Nanobody design against an Actinomycetes copper chaperone

A loop tryptophan, the only one in the target sequence, is the landmark of this site. Beside it run a strand and one face of a helix. The target is a copper chaperone from Actinomycetes (possibly just one domain of it), and the binder is a nanobody (VHH).

Target sequence: MQTTYIVSGMTCGNCAKHVTEELQEIDGVTGVQVDWESGRTLVESHDRIPFDAVIAAVAEAGGYTVVEA

Starting nanobody: QVQLQESGGGLVQAGGSLRLSCAASGSISSNYDAGWYRQAPGKQRELVAHSDSDGSTNYADSVKGRFTISRDNAKNTVYLQMNSLKPEDTAVYYCNAEWQDSESTYGFYWGQGTQVTVSS

Structure prediction before any mutation:
């Protein structure tokens, strides 16, 4: 299943890479695509990912914030 | 959306060979880094082979000289040729694709996995 988020605070490709690294480590995530200019973040997963896990992952990546799109 | 589809896995006797394929489709960059990983039950997923978009390759020490990663960019497909297979190579094999385009997009995707079982 595919879920879209908006991640705020990213400024470059390295930011997107760090966000992706943390998101893909969540159990069940099979793919991540991040547009760091708009903040659009696509997460592919087997099942719904708990939003608390998404919040924790983006915070770990670099103190970014996230909302559901 | 990007999909990676592995194929070519199966049951093989020790000393045998298999060729795994990973076909990429969807909104993937034409210049992606590709990798093969494997995960045995109760173990962490480990890198087996990696191919940068510029042609550089890297292998786990345990497979050097036996496994070869290659790609066919016209088909968006990456291969893993596995020779001289050992029971220790038994695992689910996953491919992945990673890219950063020149605009603003970063992508990282896993395939579904294909089982390789090497019997003694």
């Amino acid at each position: 299943m595919q879920t879209t988020y908006i991640v705020s605070g990213m400024t470059c490709g390295n930011c997107a890479k760090h966000v992706t690294e943390e998101l893909q480590e969540i159990d069940g995530v099979t793919g991540v695509q991040v547009d760091w200019e708009s903040g659009r973040t696509l997460v592919e997963s087997h099942d719904r990912i708990p939003f608390d896990a998404v919040i924790a992952a983006v915070a770990e990546a670099g103190g970014y914030t996230v909302v559901e799109a | 959306q990007v999909q990676l589809q592995e194929s070519g896995g199966g049951l093989v006797q020790a000393g045998g060979s298999l060729r795994l394929s990973c076909a990429a489709s969807g909104s993937i960059s034409s210049n992606y880094d590709a990798g093969w990983y494997r995960q045995a039950p109760g173990k962490q997923r480990e890198l087996v082979a990696h191919s940068d978009s510029d042609g550089s390759t890297n292998y786990a020490d345990s497979v050097k000289g036996r496994f070869t990663i290659s790609r066919d960019n016209a088909k968006n497909t990456v291969y893993l040729q596995m020779n001289s297979l050992k029971p220790e190579d038994t695992a689910v094999y996953y491919c992945n694709a990673e890219w950063q385009d020149s605009e603003s997009t970063y992508g990282f995707y896993w395939g579904q996995g294909t089982q390789v079982t090497v019997s003694s």

Every complex here is a model, and every binding outcome is predicted from those models, not measured. Numbering is sequential along each chain and follows no antibody scheme. Target residues are labelled as such, and all others belong to the binder.

The starting design, our first lead, lays CDR3 along the target strand. The backbones of S104, Y106, F108 and framework residue W110 hydrogen bond to those of target W36, V34, V32 and T30, respectively, much as in a beta sheet.

1. E98W, Y106R, F108L and Y109F all fall in CDR3. E98 grazes target K17, Y106 rests on target A16, K17 and T20, F108 meets target T20, and Y109 covers target G31, V32 and Q33. In silico, the variant underperforms the current lead by a wide margin. It has no reliable pose, so new contacts cannot be read, and no single swap can be blamed.

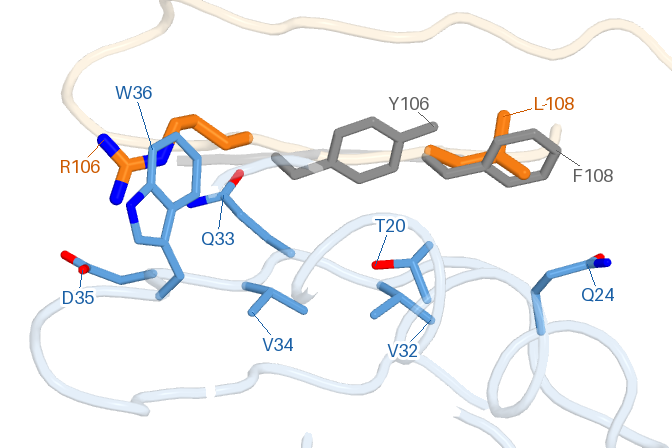
Y106R and F108L are overlaid on the earlier pose near target T20, Q24 and V34, with old side chains gray, new ones orange and target residues blue. Throughout, dashed lines are the polar contacts of just the one model drawn; only those that persist from model to model count as bonds in the text.

2. S27Q changes a CDR1 residue that brushes target Q33, while Y106R, F108W and Y109L replace the rings lying on the target helix and strand. This set underperforms heavily in silico. Again the binder cannot be placed with confidence, perhaps because the aromatic packing is disrupted.

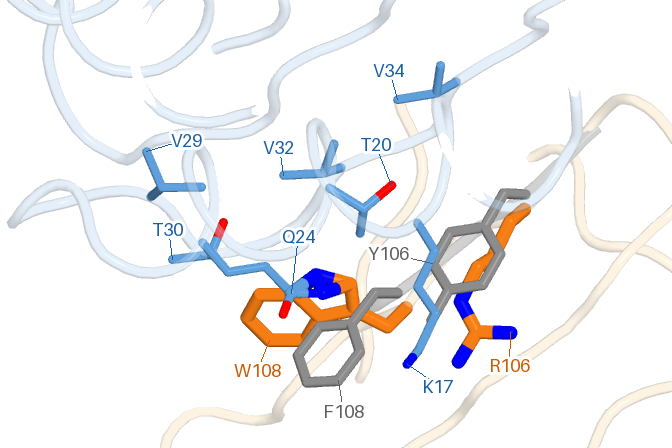
Y106R and F108W are shown with target K17, T20, Q24, V32 and V34.

3. D101G removes a CDR3 side chain at a position only just reaching target W36. The variant underperforms in silico. G101 has no lasting contact, Q100 comes off target W36, and T105 shifts from target Q33 to target D35. Glycine may loosen this part of the loop.

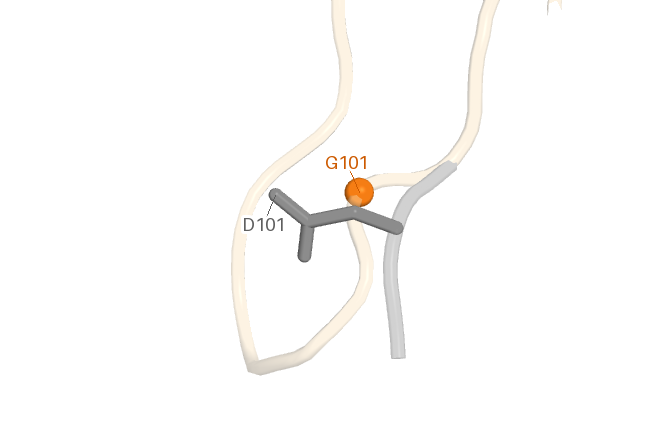
D101G is shown with no target residue close enough to draw.

4. G107E adds a side chain where CDR3 only skims target V32 and Q33. It outperforms in silico and becomes the current lead. E107 lies against target Q33 and hydrogen bonds to it. Y109 also gains a hydrogen bond to target Q33, and W110 gains one to the backbone of target Q24, although T105 and Y109 each lose some packing. Glutamate probably helps by reaching a polar neighbour that glycine cannot engage.

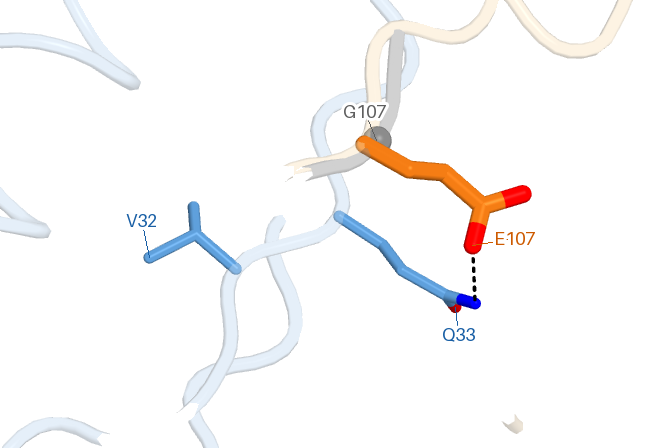
G107E is shown beside target V32 and Q33.

5. E98D, S104Q, T105M and Y106V come together. E98 and T105 make only marginal contact, S104 hydrogen bonds to target D35 and sits against target W36 and E37, and Y106 lies on the helix. The combination underperforms in silico. Q104 hydrogen bonds to target E37 instead, M105 contacts target Q33 and D35, V106 keeps the tyrosine's partners, and D98 has no stable contact. Losing the bond to target D35, or bulk at 106, could explain the drop.

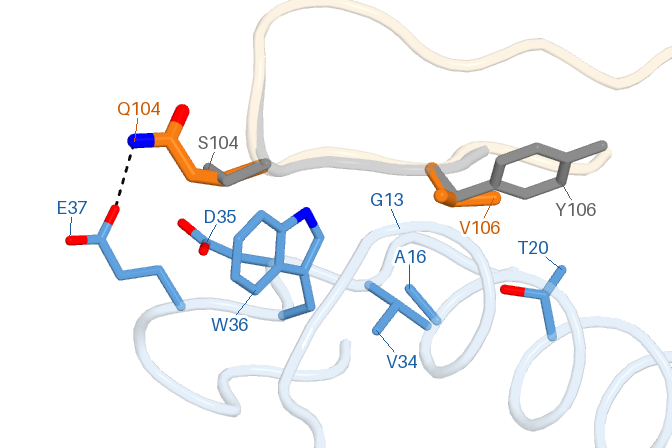
Y106V and S104Q appear with target A16, T20, D35, W36 and E37.

6. S104G removes the hydroxyl that hydrogen bonds to target D35, next to target W36 and E37. Alone, this swap underperforms sharply in silico. G104 keeps only glancing contacts, and even the backbone bond to target W36 goes, though T105 regains target Q33. The serine likely pins this end of the paired strand.

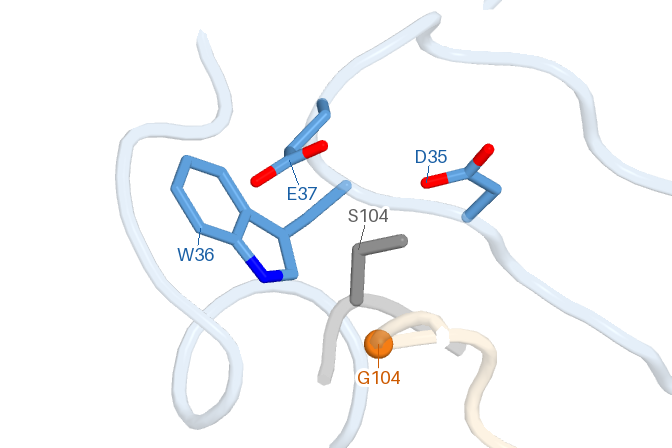
S104G is shown with target D35, W36 and E37.

7. Y106D replaces the ring resting on target A16, K17 and T20. The variant underperforms greatly in silico, and no dependable pose emerges. A short, charged side chain is probably a poor cover for the methyl and methylene groups of this helix patch, even with a lysine there.

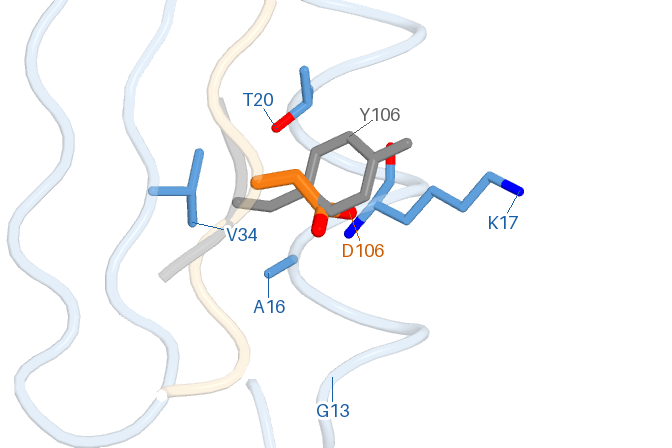
Y106D is overlaid on the earlier pose near target A16, K17, T20 and V34.

8. S30K changes a CDR1 position with no consistent target contact. In silico it ties with the current lead, which stays. The lysine finds no partner either, which fits the result.

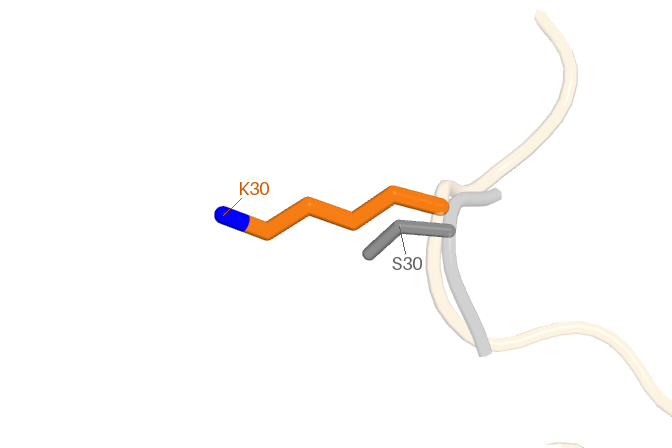
S30K is shown with no target residue in drawing range.

9. D54G in CDR2 joins S102T, S104T and T105I in CDR3. D54 and S102 have no stable contacts, S104 hydrogen bonds to target D35, and T105 grazes target V34, D35 and W36. This variant outperforms in silico, and all four swaps enter the current lead. T104 preserves the serine's interactions and I105 packs against target Q33 and D35, while Y109 loses its hydrogen bond to target Q33. Added packing and the strand preference of beta-branched residues are plausible reasons, but no swap is isolated.

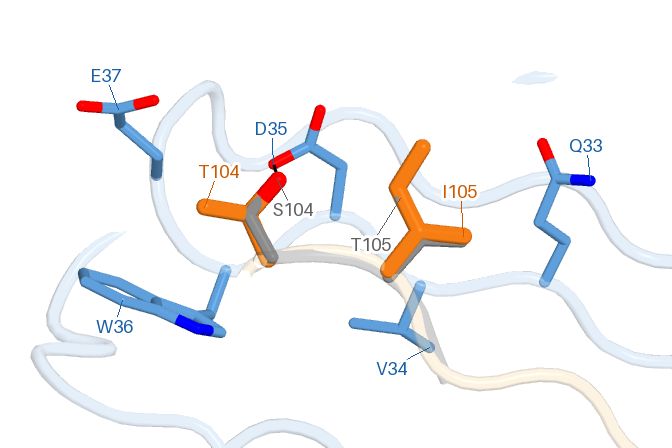
S104T and T105I lie alongside target Q33 through E37.

10. S56R alters a CDR2 residue outside the contact surface. The variant performs about level in silico and is not kept. Arginine also makes no lasting contact, so it seems to add little alone.

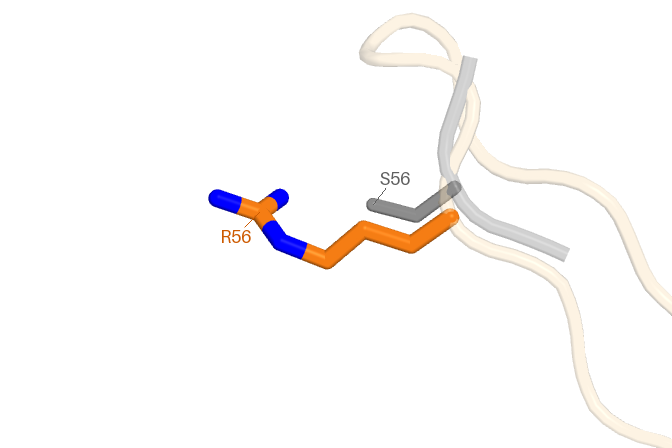
S56R is shown without any target residue near enough to include.

11. I105G strips away the side chain lying across target Q33 and D35. In silico, it underperforms by a long way. G105 merely brushes target V34 and D35. Lost packing and a more flexible backbone within the paired strand probably both contribute.

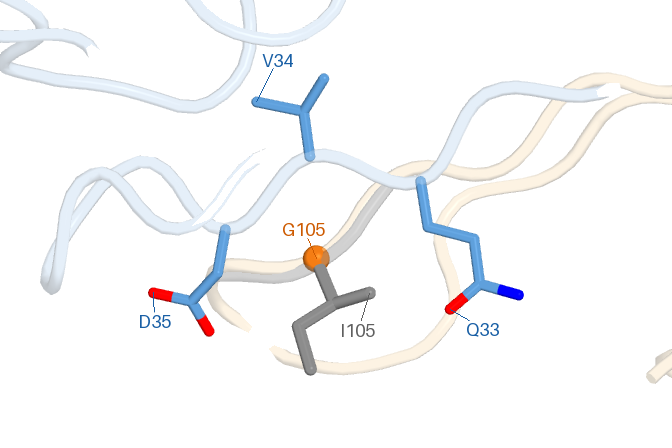
I105G appears next to target Q33, V34 and D35.

12. I105S, Y106E, F108L and Y109R change both faces of the CDR3 strand. I105 contacts target Q33 and D35, Y106 target K17 and T20, F108 target T20 and Q24, and Y109 target G31. The set underperforms severely in silico and yields no trustworthy pose. An acid at 106 recalls Y106D, though the other swaps may add to the damage.

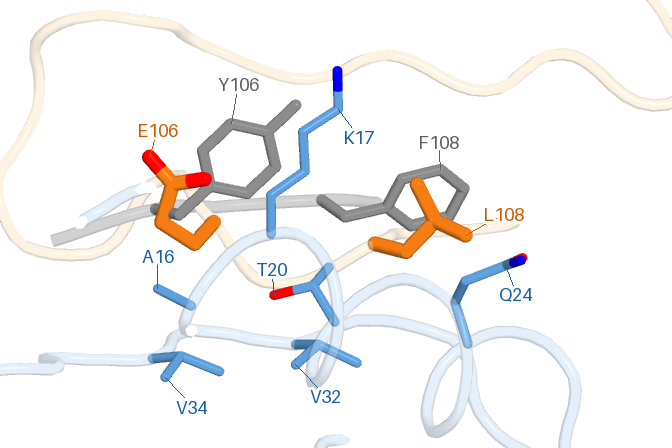
Y106E and F108L are overlaid on the earlier pose near target A16, K17, T20 and Q24.

13. D101A and T102S change residues without stable contacts, T104R replaces the hydrogen bond partner of target D35, and F108S replaces the ring on target T20 and Q24. Together they underperform in silico. R104 forms salt bridges with target D35 and E37. S108 hydrogen bonds to target Q24 but leaves target T20, and W110 loses a hydrogen bond to target Q24. The new polar contacts apparently do not make up for what is lost.

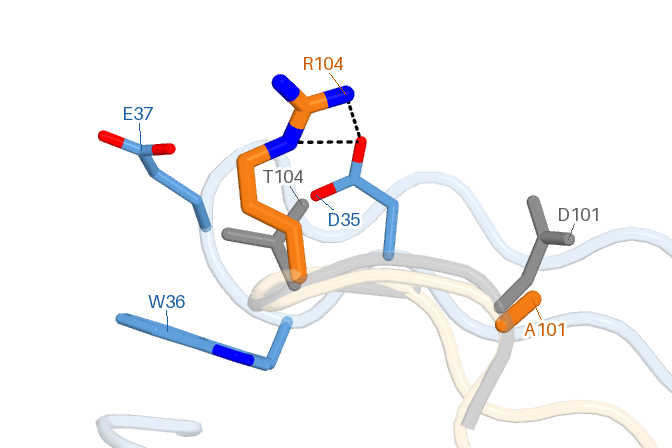
T104R and D101A are shown with target D35, W36 and E37.

14. S30K, S56R, Q100E and D101A span all three CDRs, at positions with no consistent target contact. The variant outperforms in silico and takes over as the current lead. None of the new residues holds a contact either, so the contacts do not explain the gain. A more positive net charge might suit this acidic target, but S30K and S56R each make no clear difference alone.

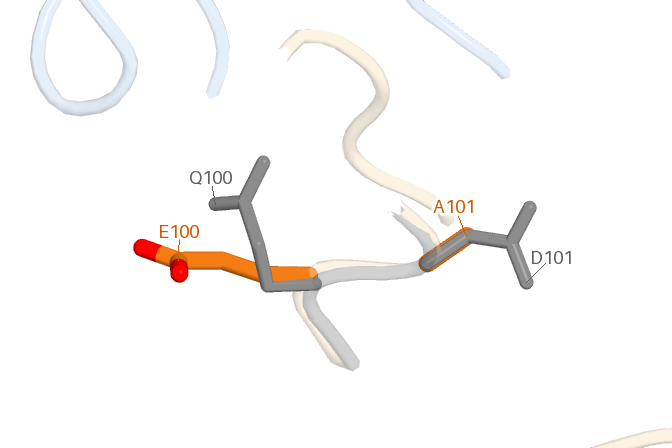
Q100E and D101A are shown with no target residue close enough to draw.

15. E98S, E103P, T104R and E107A are combined. E98 sits near the like charge of target E21, the E103 backbone hydrogen bonds to target W36, T104 bonds to target D35, and E107 rests on target Q33. In silico the variant underperforms by a large margin. S98 has no stable contact, P103 keeps the backbone bond, and R104 forms salt bridges with target D35 and E37. A107 hardly reaches target Q33 and I105 slips off it, although Y109 regains its hydrogen bond there. Thinner packing on that glutamine may be part of the cost.

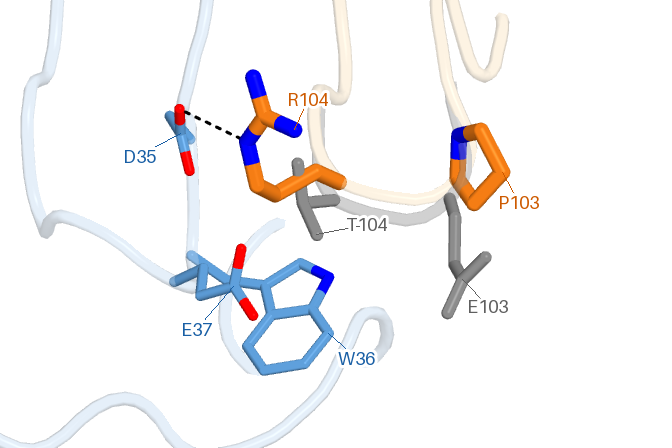
T104R and E103P appear with target D35, W36 and E37.

16. R56S and E100Q revert two non-contacting positions, T104K replaces the hydroxyl beside target D35, and E107G removes the side chain on target Q33. This combination strongly underperforms in silico. K104 makes a salt bridge with target E37, G107 only skims the strand, and W110 loses its bond to the backbone of target Q24. Undoing G107E is a likely contributor, since that swap helps alone.

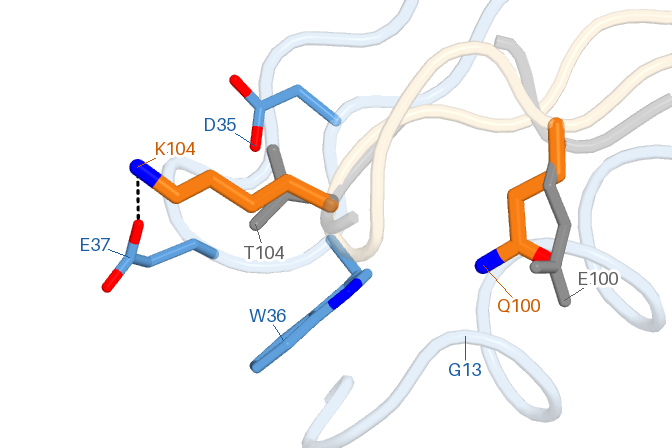
T104K and E100Q are shown with target G13, D35, W36 and E37.

17. I105V trims one carbon from the side chain on target Q33 and D35. It roughly matches the current lead in silico, and isoleucine stays. Valine contacts the same residues, suggesting that a smaller branched side chain is enough.

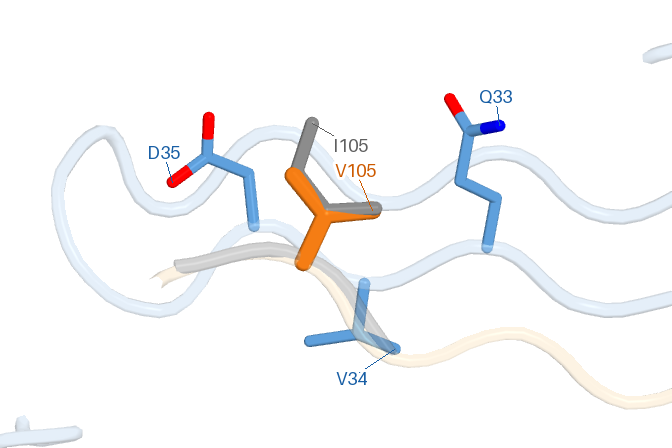
I105V is shown beside target Q33, V34 and D35.

18. E103Y, Y106H, F108D and Y109N replace the residue whose backbone bonds to target W36, both rings on the target helix, and the ring over target G31. The variant underperforms steeply in silico. With no reliable pose the cause is uncertain, but polar replacements probably suit the helix face poorly.

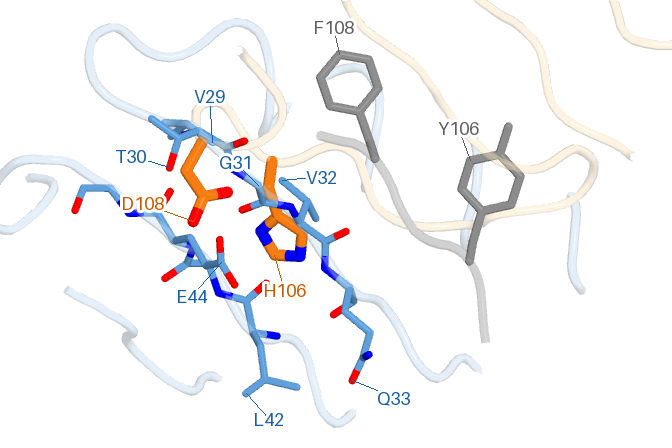
Y106H and F108D are overlaid on the earlier pose, with target V29 through Q33 and L42 through S45 drawn.

The best design is variant 14, which far outperforms the start in silico and has a confidently predicted interface. It carries S30K, D54G, S56R, Q100E, D101A, S102T, S104T, T105I and G107E.

Final sequence: QVQLQESGGGLVQAGGSLRLSCAASGSISKNYDAGWYRQAPGKQRELVAHSDSGGRTNYADSVKGRFTISRDNAKNTVYLQMNSLKPEDTAVYYCNAEWEATETIYEFYWGQGTQVTVSS

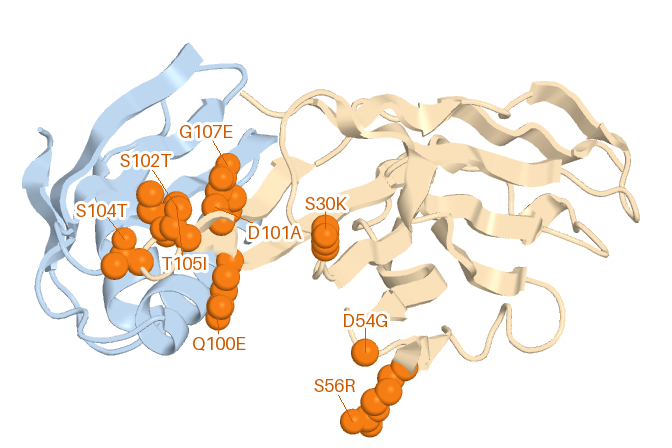
The whole final complex shows the target in pale blue and the binder in pale orange, with side chains that differ from the start as orange spheres.

The predictions favor a binder strand whose backbone at 104, 106, 108 and 110 pairs with target W36, V34, V32 and T30. At 104 they favor serine or threonine, with a hydroxyl for target D35. Position 105 suits isoleucine or valine across target Q33 and D35, and 107 suits a side chain that reaches target Q33, as glutamate does. Y106 and F108 cover the helix, Y109 lies over target G31, and W110 hydrogen bonds to target Q24. Of these aromatics, only Y106 is tested alone, and W110 is never varied.

The predictions disfavor glycine at 101, 104, 105 and 107, and charged residues at 106. Every variant with a long side chain at 104 also underperforms in silico, even with new salt bridges, though each carries other swaps. Changes outside the interface can improve predicted binding in combination, but the strand pairing and the packing on either side of it are the features to preserve.